Engineer: The target is Ribonuclease P protein component 4, from an archaeon of the TACK group, and the chain shown may be one domain of it. The binder is a nanobody. What surface does it cover?

Target sequence: MKGKSEIRDLARQRIRWLFKLAYDETRKGNYGRARRYAELIIRVAEKGKIRVPRSIKRSICKNCRVILIPGLTARVRIRSEGSKGSHVIVTCTLCGWMKRYYIKAGIYEKKGEGVNKGSKA

Starting nanobody sequence: QVQLVESGGGLVQAGGSLRLSCAASGYIFYYDLLGWYRQAPGKERELVAGIIIFFGFRYYADSVKGRFTISRDNAKNTVYLQMNSLKPEDTAVYYCAAFIFSDDRLNYWGQGTQVTVSS

Predicted starting complex, target first:
């Protein structure tokens, strides 16, 4: 039986190559082919018992599986929520799927945040 | 754990340029946003420029578009903010930040570096 580390490394290599193929096909406008490669990424991760890297996972539309490329297949905006911070809005221009990612902007002294970055300065 | 150290601030005349650097002591590829915030006296801290890691997307506040450029050098683990055509309104403390969107316990700020633009 191959070592679990070797199996996971092979799966990660395949995911990177599949993502490159999906990205290249998306740039060419071959969205059907790009979607097939994105679906293969998911299956390779499942078989290899690994998670898809976060950067790759967030670049795949959850609804239509196209690769999200800002300015081509995705619109990315940052929207202020006033003093509470901001959020990133990603919209798939092909199917309308949308995801919000929240950015908490403040340096907290207010709630005893466990990790107070900058305080070491 | 990550420490962020800014450098490159200072006093500059309007129309001038400065380049801010942010050296990170730890591995920053897990972060969702690498960015620069600024805070002028009496104002709230605002996001000036950022890199959304998973897209390579670069965000700029409207007030700095065309004048400021964010970049990074992964080999040196450093984020840069090139600031051109500086205006007195750009005067602020500038902070480097590395954030994970869903867990603010892992959000890191630098100490800040003062940028002062004289008219």
């Amino acid at each position: 039986m191959k070592g679990k580390s070797e199996i996971r490394d092979l799966a990660r290599q395949r995911i990177r190559w599949l993502f490159k193929l999906a990205y290249d096909e998306t740039r060419k406008g071959n969205y059907g082919r790009a979607r097939r490669y994105a679906e293969l990424i998911i299956r390779v991760a499942e078989k290899g018992k690994i998670r898809v890297p976060r950067s790759i996972k967030r670049s795949i539309c959850k609804n239509c599986r196209v690769i999200l490329i800002p300015g081509l297949t995705a619109r990315v905006r940052i929207r202020s929520e006033g003093s509470k911070g901001s959020h990133v809005i990603v919209t798939c221009t092909l199917c309308g799927w949308m995801k919000r990612y929240y950015i908490k902007a403040g340096i907290y002294e207010k709630k005893g945040e466990g990790v107070n970055k900058g305080s070491k300065a | 754990q990550v420490q962020l150290v800014e450098s490159g601030g200072g006093l500059v005349q309007a129309g001038g340029s400065l380049r801010l650097s942010c050296a990170a002591s730890g591995y920053i590829f897990y972060y969702d946003l690498l960015g620069w915030y600024r805070q002028a006296p009496g104002k709230e801290r605002e996001l000036v420029a950022g890199i959304i890691i998973f897209f390579g997307f670069r965000y700029y506040a409207d007030s700095v578009k065309g004048r400021f450029t964010i970049s990074r050098d992964n080999a040196k683990n450093t984020v840069y903010l090139q600031m051109n055509s500086l205006k007195p309104e750009d005067t602020a403390v500038y902070y480097c930040a590395a954030f994970i969107f869903s867990d603010d316990r892992l959000n890191y700020w630098g100490q800040g570096t003062q940028v002062t633009v004289s008219s």

Analyst: It covers a patch with two characters. A helix supplies Arg54, Ser55, Arg58 and Ser59, so that side is polar and positively charged. Neighbouring strands and loops supply Leu68, Pro70, Val76, Ile78, Val88, Val90, Tyr101 and Ile103, which are mostly greasy, with Lys104 at the edge. The binder's Asp32 forms a salt bridge with Arg54 and Arg58, while its Phe54, Phe55, Phe57, Tyr59, Phe99 and Phe101 cover much of the rest.

Engineer: How far can we trust that picture?

Analyst: Structures and outcomes here are computed, not measured. When a variant ranks higher or lower, that reflects how a structure prediction model scores its interface, so whether any design really binds is unknown. Each step is compared with the parent, the best design so far, and only a higher-ranking variant replaces it.

Engineer: The first step is one mutation in CDR2, tyrosine 59 to lysine. What happens?

Analyst: It ranks lower, and the parent stays. Tyr59 rests against the target's Ile78 in the parent, whereas the model finds no reliable placement for the lysine variant. A likely reason is that a charged side chain is a poor partner for a greasy isoleucine.

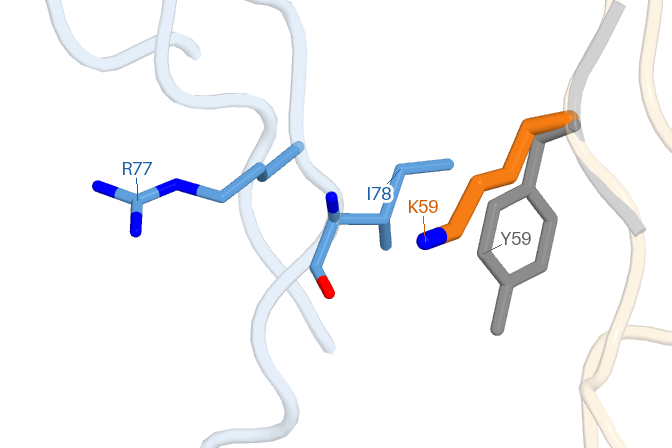
Tyrosine 59 to lysine, laid onto the parent's pose, with the old side chain in gray, the new one in orange and the target's Arg77 and Ile78 in blue. The close-ups each come from a single predicted structure, whose polar contacts are dashed; some don't hold up in repeat predictions, and the text doesn't count them.

Engineer: Next is CDR3, with leucine 106 to arginine. Does that position matter?

Analyst: The variant ranks lower. Leu106 makes only marginal contact with the target's Lys117, so little is lost there directly, yet the arginine version has no dependable predicted placement. Bringing a positive charge near a lysine may be part of the problem, since like charges repel.

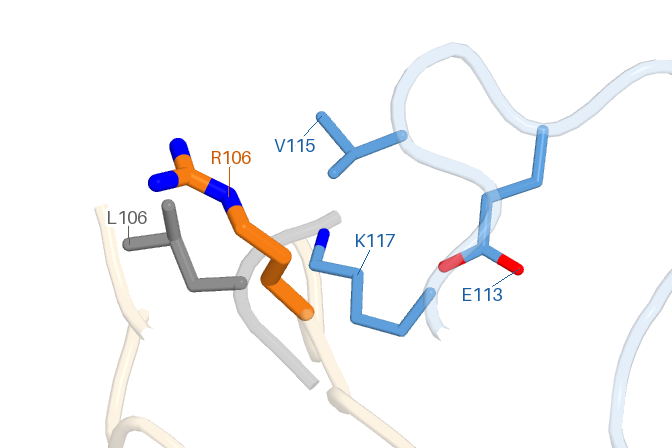
Leucine 106 to arginine, laid onto the parent's pose, with the target's Glu113, Val115 and Lys117.

Engineer: Now CDR1, aspartate 32 to glycine. That removes the whole side chain.

Analyst: This also ranks lower. Asp32 is the binder's acidic partner for Arg54 and Arg58 on the target helix. Glycine has no charge to offer them, which probably explains the drop, and the model no longer settles on a trustworthy arrangement.

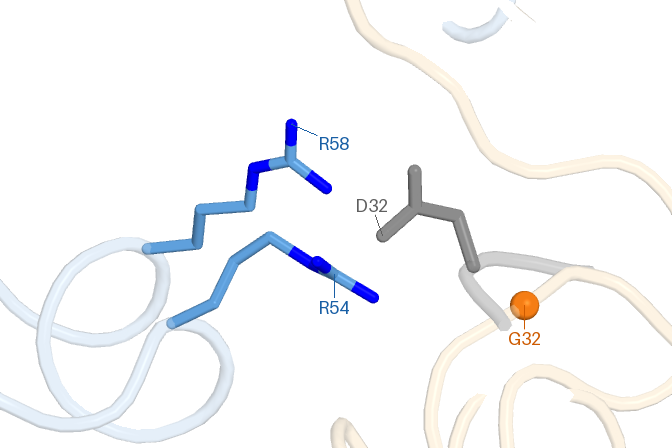
Aspartate 32 to glycine, laid onto the parent's pose, with the target's Arg54 and Arg58.

Engineer: This step pairs two mutations, tyrosine 30 to phenylalanine in CDR1 and phenylalanine 101 to leucine in CDR3. How does the pair fare?

Analyst: It ranks lower. Phe101 sits against the target's Val88, Tyr101 and Ile103, and Tyr30 hydrogen-bonds to Arg54 through its backbone. That second contact doesn't rely on the tyrosine side chain, so the smaller, non-aromatic leucine is the easier suspect, but the pair can't settle it.

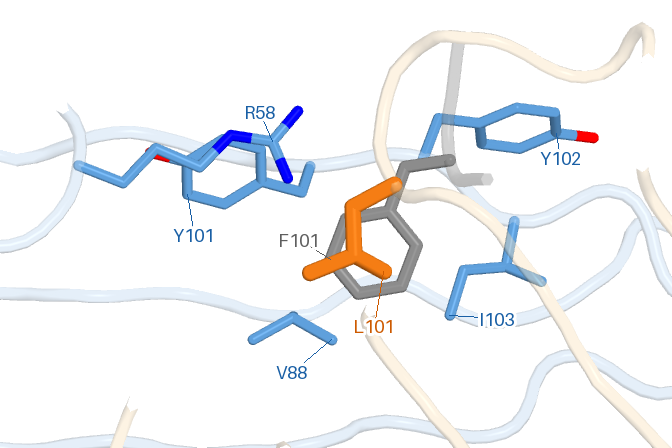
Phenylalanine 101 to leucine, with the target's Arg58, Val88, Tyr101, Tyr102 and Ile103.

Engineer: Another pair: phenylalanine 57 to tyrosine in CDR2 and arginine 105 to glutamate in CDR3. What do the predictions say?

Analyst: The pair ranks higher and becomes the parent. Tyr57 keeps the contacts Phe57 had with Pro70 and Val76. At 105, arginine had no steady partner, while glutamate forms a salt bridge with the target's Lys104, a natural match of opposite charges. The modelled placement moves a little, and Phe55 loses Ser59 while Trp109 loses Ala105. The new salt bridge may help, but neither mutation is tested alone.

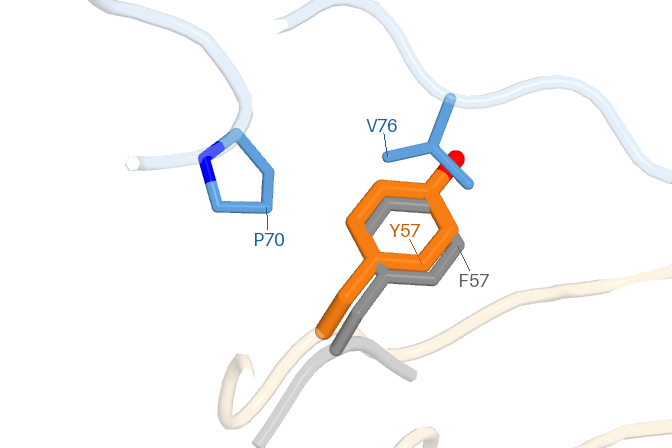
Phenylalanine 57 to tyrosine, with the target's Pro70 and Val76.

Engineer: From that parent, phenylalanine 54 to threonine in CDR2 and serine 102 to aspartate in CDR3. Does the trade pay?

Analyst: It ranks about level, so the parent stays. Phe54 touches Ser55, Arg58 and Tyr101, while the smaller threonine keeps only Arg58. In exchange, the Asp102 side chain hydrogen-bonds to the backbone of the target's Tyr102, and a backbone-to-backbone bond joins the same two residues. The binder's Asp104 also gains contact with Lys104, though Phe55 loses Val76. Gains and losses may roughly cancel.

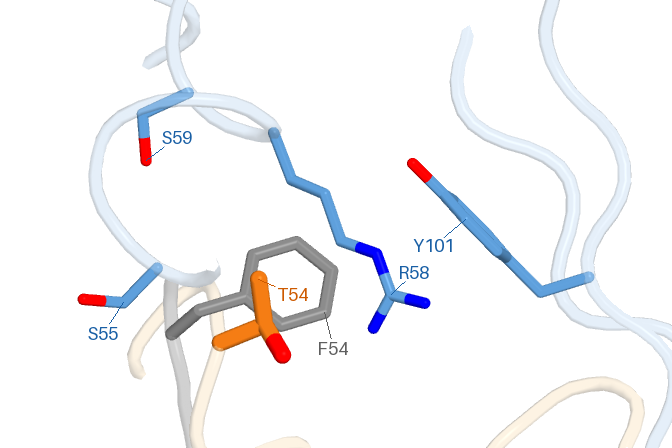
Phenylalanine 54 to threonine, with the target's Ser55, Arg58, Ser59 and Tyr101.

Engineer: Aspartate 32 to phenylalanine now, together with phenylalanine 101 to histidine. Both positions have come up before.

Analyst: The variant ranks far lower. It gives up the acidic partner of Arg54 and Arg58, and it puts a more polar ring where Phe101 meets Val88, Tyr101 and Ile103. Either change could plausibly hurt, and the step doesn't divide the blame.

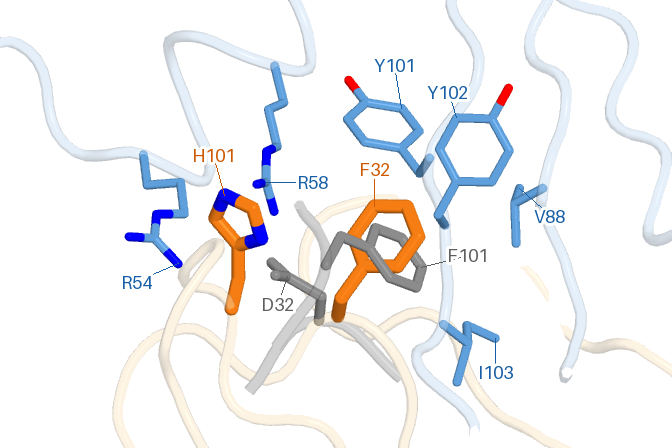
Aspartate 32 to phenylalanine and phenylalanine 101 to histidine, laid onto the parent's pose, with the target's Arg54, Arg58, Val88, Tyr101, Tyr102 and Ile103.

Engineer: Let's look at 101 by itself, then: phenylalanine 101 to asparagine.

Analyst: It ranks far lower, and here only one mutation is involved. Asparagine is smaller and polar, so it is probably a poor substitute for a large greasy ring among Val88, Tyr101 and Ile103. The predicted interface loses its confidence altogether.

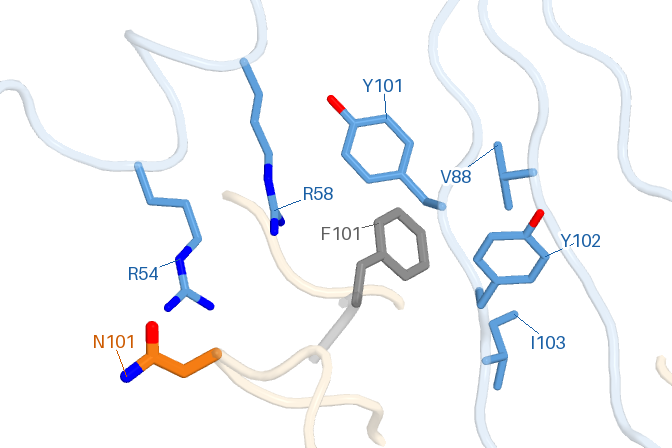
Phenylalanine 101 to asparagine, laid onto the parent's pose, with the target's Arg54, Arg58, Val88, Tyr101, Tyr102 and Ile103.

Engineer: Two CDR2 mutations next, phenylalanine 54 to tyrosine and tyrosine 59 to aspartate.

Analyst: The pair ranks far lower. Tyr54 would keep an aromatic ring near Ser55, Arg58 and Tyr101. Asp59 would set a charge against greasy Ile78, as lysine did, which makes it the likelier culprit. That remains a guess, because tyrosine 54 isn't tried alone.

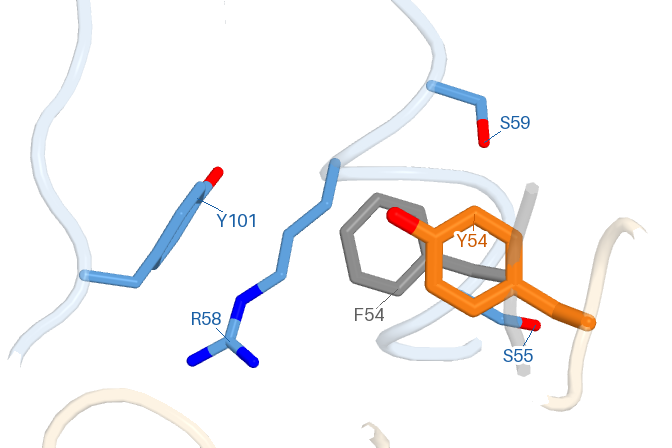
Phenylalanine 54 to tyrosine, with the target's Ser55, Arg58, Ser59 and Tyr101.

Engineer: What about phenylalanine 54 to arginine with serine 102 to asparagine?

Analyst: That ranks far lower. Phe54 lies beside the target's Arg58, so an arginine there risks repulsion between like charges. Ser102 makes only light contact with Arg58 and Tyr102, so its loss looks less costly, though the two mutations aren't separated.

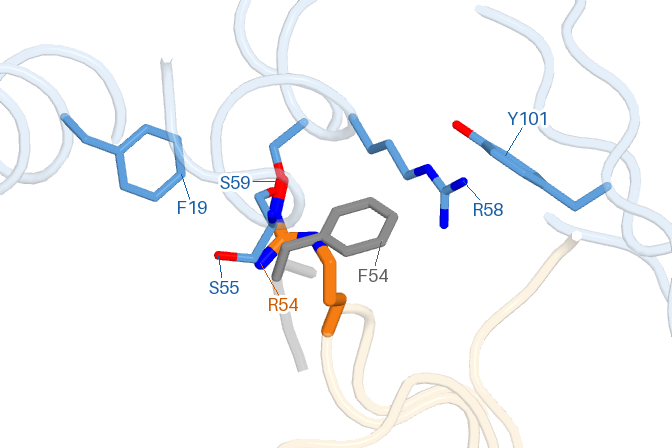
Phenylalanine 54 to arginine, with the target's Phe19, Ser55, Arg58, Ser59 and Tyr101.

Engineer: This step takes isoleucine 52 to phenylalanine in CDR2 and glutamate 105 to tryptophan in CDR3.

Analyst: It ranks far lower. Ile52 touches the target's Val88, and Glu105 holds the salt bridge to Lys104. Tryptophan carries no charge to keep that bridge, and phenylalanine is bulkier than isoleucine. Either may contribute, and nothing here shows which matters more.

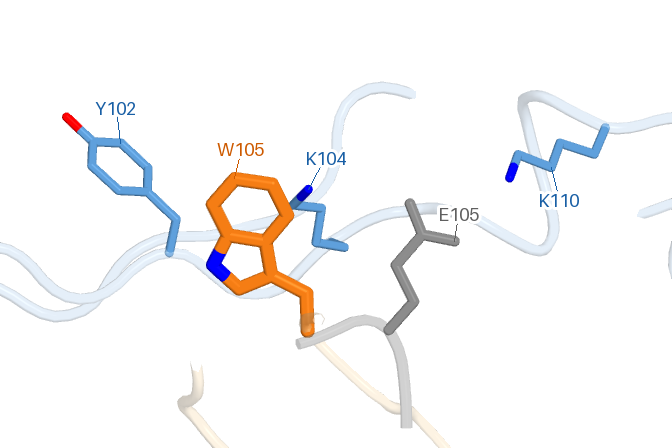
Glutamate 105 to tryptophan, laid onto the parent's pose, with the target's Tyr102, Lys104 and Lys110.

Engineer: Back to 59 with a different ring: tyrosine 59 to histidine, plus aspartate 104 to asparagine in CDR3.

Analyst: The variant ranks lower. Histidine is aromatic but more polar than tyrosine, so it may suit Ile78 less well. Asparagine also removes a negative charge that lies near, though only lightly against, the target's Lys104. The drop belongs to the pair.

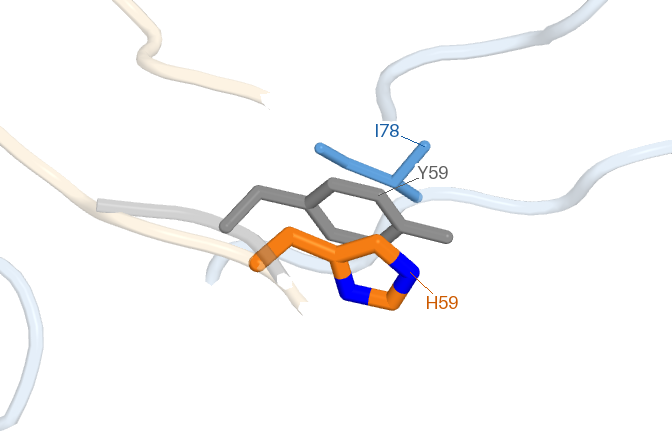
Tyrosine 59 to histidine, with the target's Ile78.

Engineer: Phenylalanine 54 to leucine is a gentler swap, from one greasy side chain to another. Is it tolerated?

Analyst: No, it ranks far lower, and it is the only mutation in the step. Leucine is smaller and lacks the ring that meets Ser55, Arg58 and Tyr101. That can't be the full story, because threonine at 54 held level when aspartate 102 came with it. The contacts leave the size of this drop unexplained.

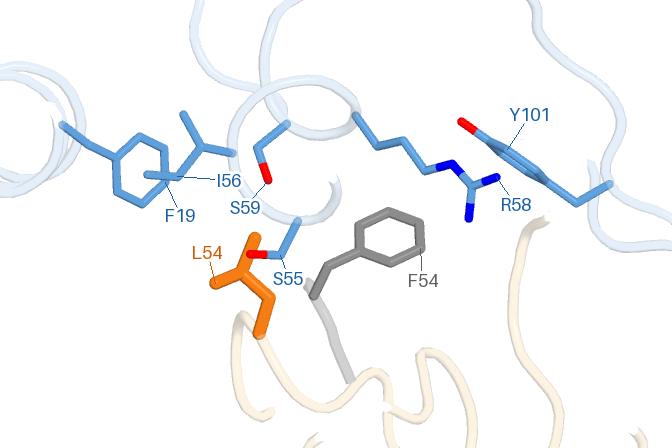
Phenylalanine 54 to leucine, with the target's Ser55, Arg58, Ser59 and Tyr101 among the residues drawn.

Engineer: Aspartate 32 to valine, with isoleucine 100 to valine in CDR3?

Analyst: Far lower again. Valine 32 cannot replace the salt bridge to Arg54 and Arg58, which fits the result for glycine alone. Ile100 only grazes Arg54, and valine is a close relative, so position 32 is the more probable cause.

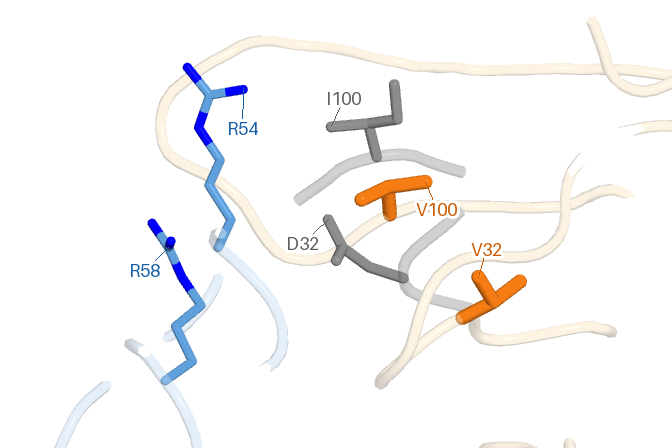
Aspartate 32 to valine and isoleucine 100 to valine, with the target's Arg54 and Arg58.

Engineer: Serine 102 to lysine, on its own. Does a positive charge matter there?

Analyst: Hardly, as it ranks about the same as the parent. Serine brushes Arg58 and Tyr102, and lysine keeps only a light touch on Arg58 as the modelled placement shifts. With so little contact before or after, the position probably carries little of the interface.

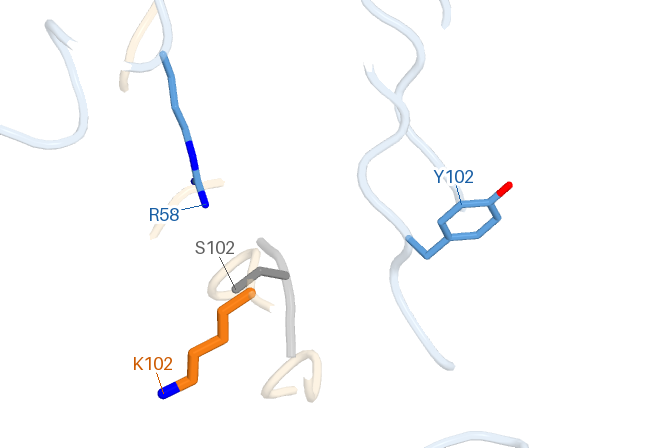
Serine 102 to lysine, with the target's Arg58 and Tyr102.

Engineer: In CDR2, phenylalanine 55 to leucine and glycine 56 to aspartate. How does that pair rank?

Analyst: Far higher, and it becomes the parent. Leu55 still reaches Leu68, Pro70 and Val90, giving up only Val76, so a smaller greasy side chain seems to suit this part of the target. Asp56, like the glycine before it, has no steady target contact. The listed contacts don't account for so large a gain, and the pair leaves the credit undivided.

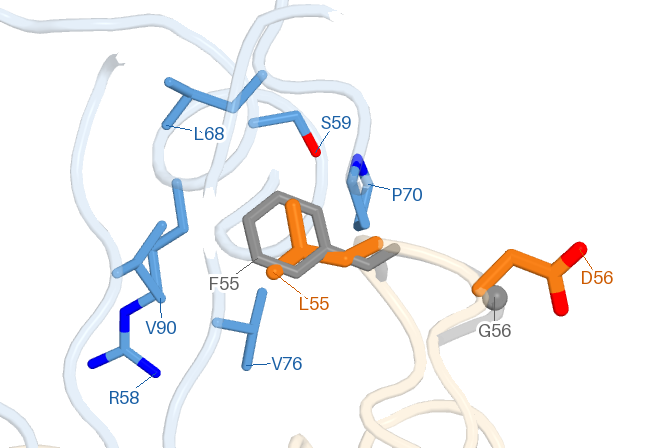
Phenylalanine 55 to leucine and glycine 56 to aspartate, with the target's Arg58, Ser59, Leu68, Pro70, Val76 and Val90.

Engineer: From the new parent, tyrosine 30 to glutamine and asparagine 107 to tyrosine in CDR3.

Analyst: They rank about level with the parent, which stays. Gln30 makes the same backbone hydrogen bond to Arg54 that Tyr30 does, as one might expect of a contact that doesn't use the side chain. Asn107 only skims Lys104, and Tyr107 has no steady contact, so little changes hands.

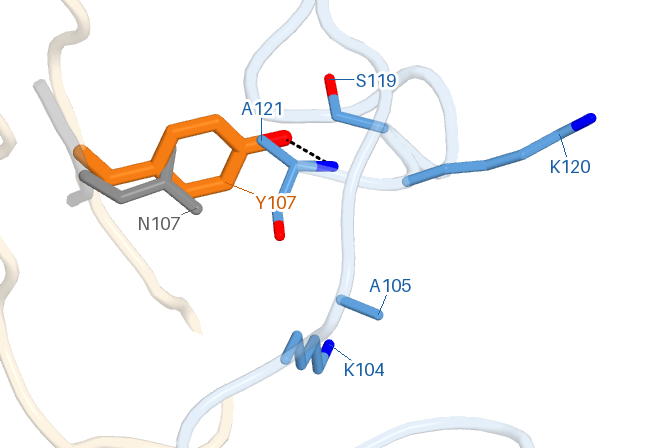
Asparagine 107 to tyrosine, with the target's Lys104, Ala105, Ser119, Lys120 and Ala121.

Engineer: Tyrosine 59 to methionine, with phenylalanine 101 to tyrosine. Both look fairly conservative.

Analyst: Even so, the pair ranks far lower. Methionine is greasy enough for Ile78, so polarity can't explain a fault at 59. Tyrosine 101 keeps the ring but adds a polar hydroxyl near Val88, Tyr101 and Ile103, which might be unwelcome. The cause stays open.

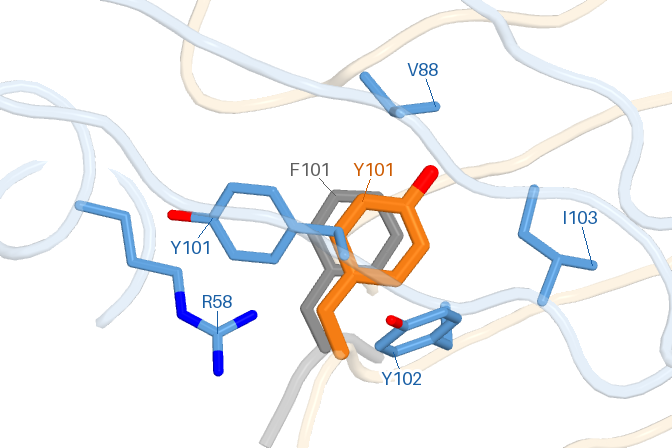
Phenylalanine 101 to tyrosine, with the target's Arg58, Val88, Tyr101, Tyr102 and Ile103.

Engineer: And phenylalanine 99 to isoleucine in CDR3?

Analyst: It ranks higher and becomes the parent. Ile99 keeps the contact with the target's Ile103, so a smaller greasy side chain serves here. The placement shifts, and the binder's Leu33 loses its own contact with Ile103. The contacts don't show where the gain comes from, but this mutation stands alone, so the credit is its own.

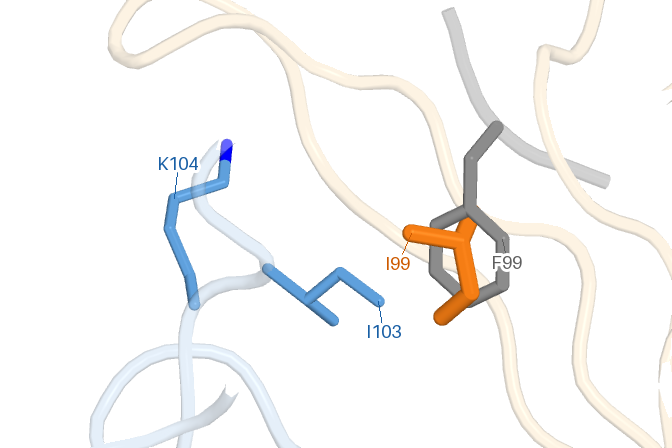
Phenylalanine 99 to isoleucine, with the target's Ile103 and Lys104.

Engineer: Which design stands best at the end, and what does it carry?

Analyst: The last parent does, ranking far higher than the start with a confident predicted interface. It carries tyrosine 57, glutamate 105, leucine 55, aspartate 56 and isoleucine 99.

Final nanobody sequence: QVQLVESGGGLVQAGGSLRLSCAASGYIFYYDLLGWYRQAPGKERELVAGIIIFLDYRYYADSVKGRFTISRDNAKNTVYLQMNSLKPEDTAVYYCAAIIFSDDELNYWGQGTQVTVSS

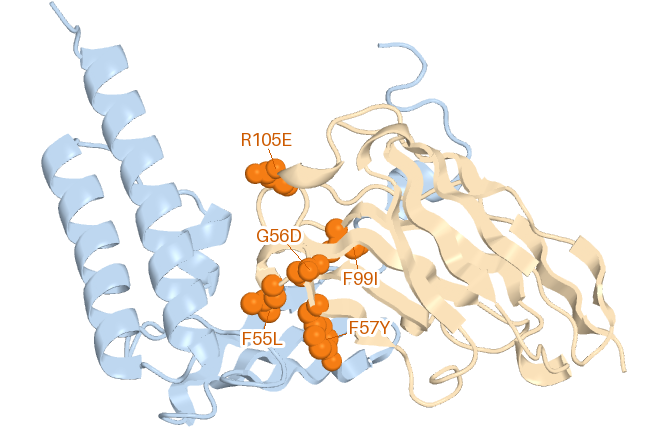
The whole final complex, with the target in pale blue, the binder in pale orange and the side chains that differ from the start as orange spheres.

Engineer: So what does this target want from a binder?

Analyst: The predictions favor an acidic side chain at 32, facing Arg54 and Arg58. Glycine alone ranks lower there, and phenylalanine and valine fail in pairs. They favor phenylalanine at 101, against Val88, Tyr101 and Ile103: asparagine alone falls far, and leucine, histidine and tyrosine fall in company.

Tyrosine is the safest choice at 59, beside Ile78. Lysine alone ranks lower, and aspartate, histidine and methionine do no better in pairs. Phenylalanine is favored at 54, where leucine alone falls far, although threonine with aspartate 102 holds level.

Smaller greasy side chains do well at two places: isoleucine at 99, shown on its own, and leucine at 55, shown only alongside aspartate 56. Tyrosine 57 keeps its hold on Pro70 and Val76. Glutamate 105 arrived with it, but its salt bridge to Lys104 is absent from the final predicted contacts, so its value is less certain.

Positions 30 and 102 look more forgiving. Glutamine 30 preserves the backbone bond to Arg54, and lysine 102 ranks level. What to avoid is losing the acid at 32, putting polar groups in place of phenylalanine 101, and adding positive charge at 59 or 106. Arginine at 54 also looks risky, though it was tried only with asparagine 102.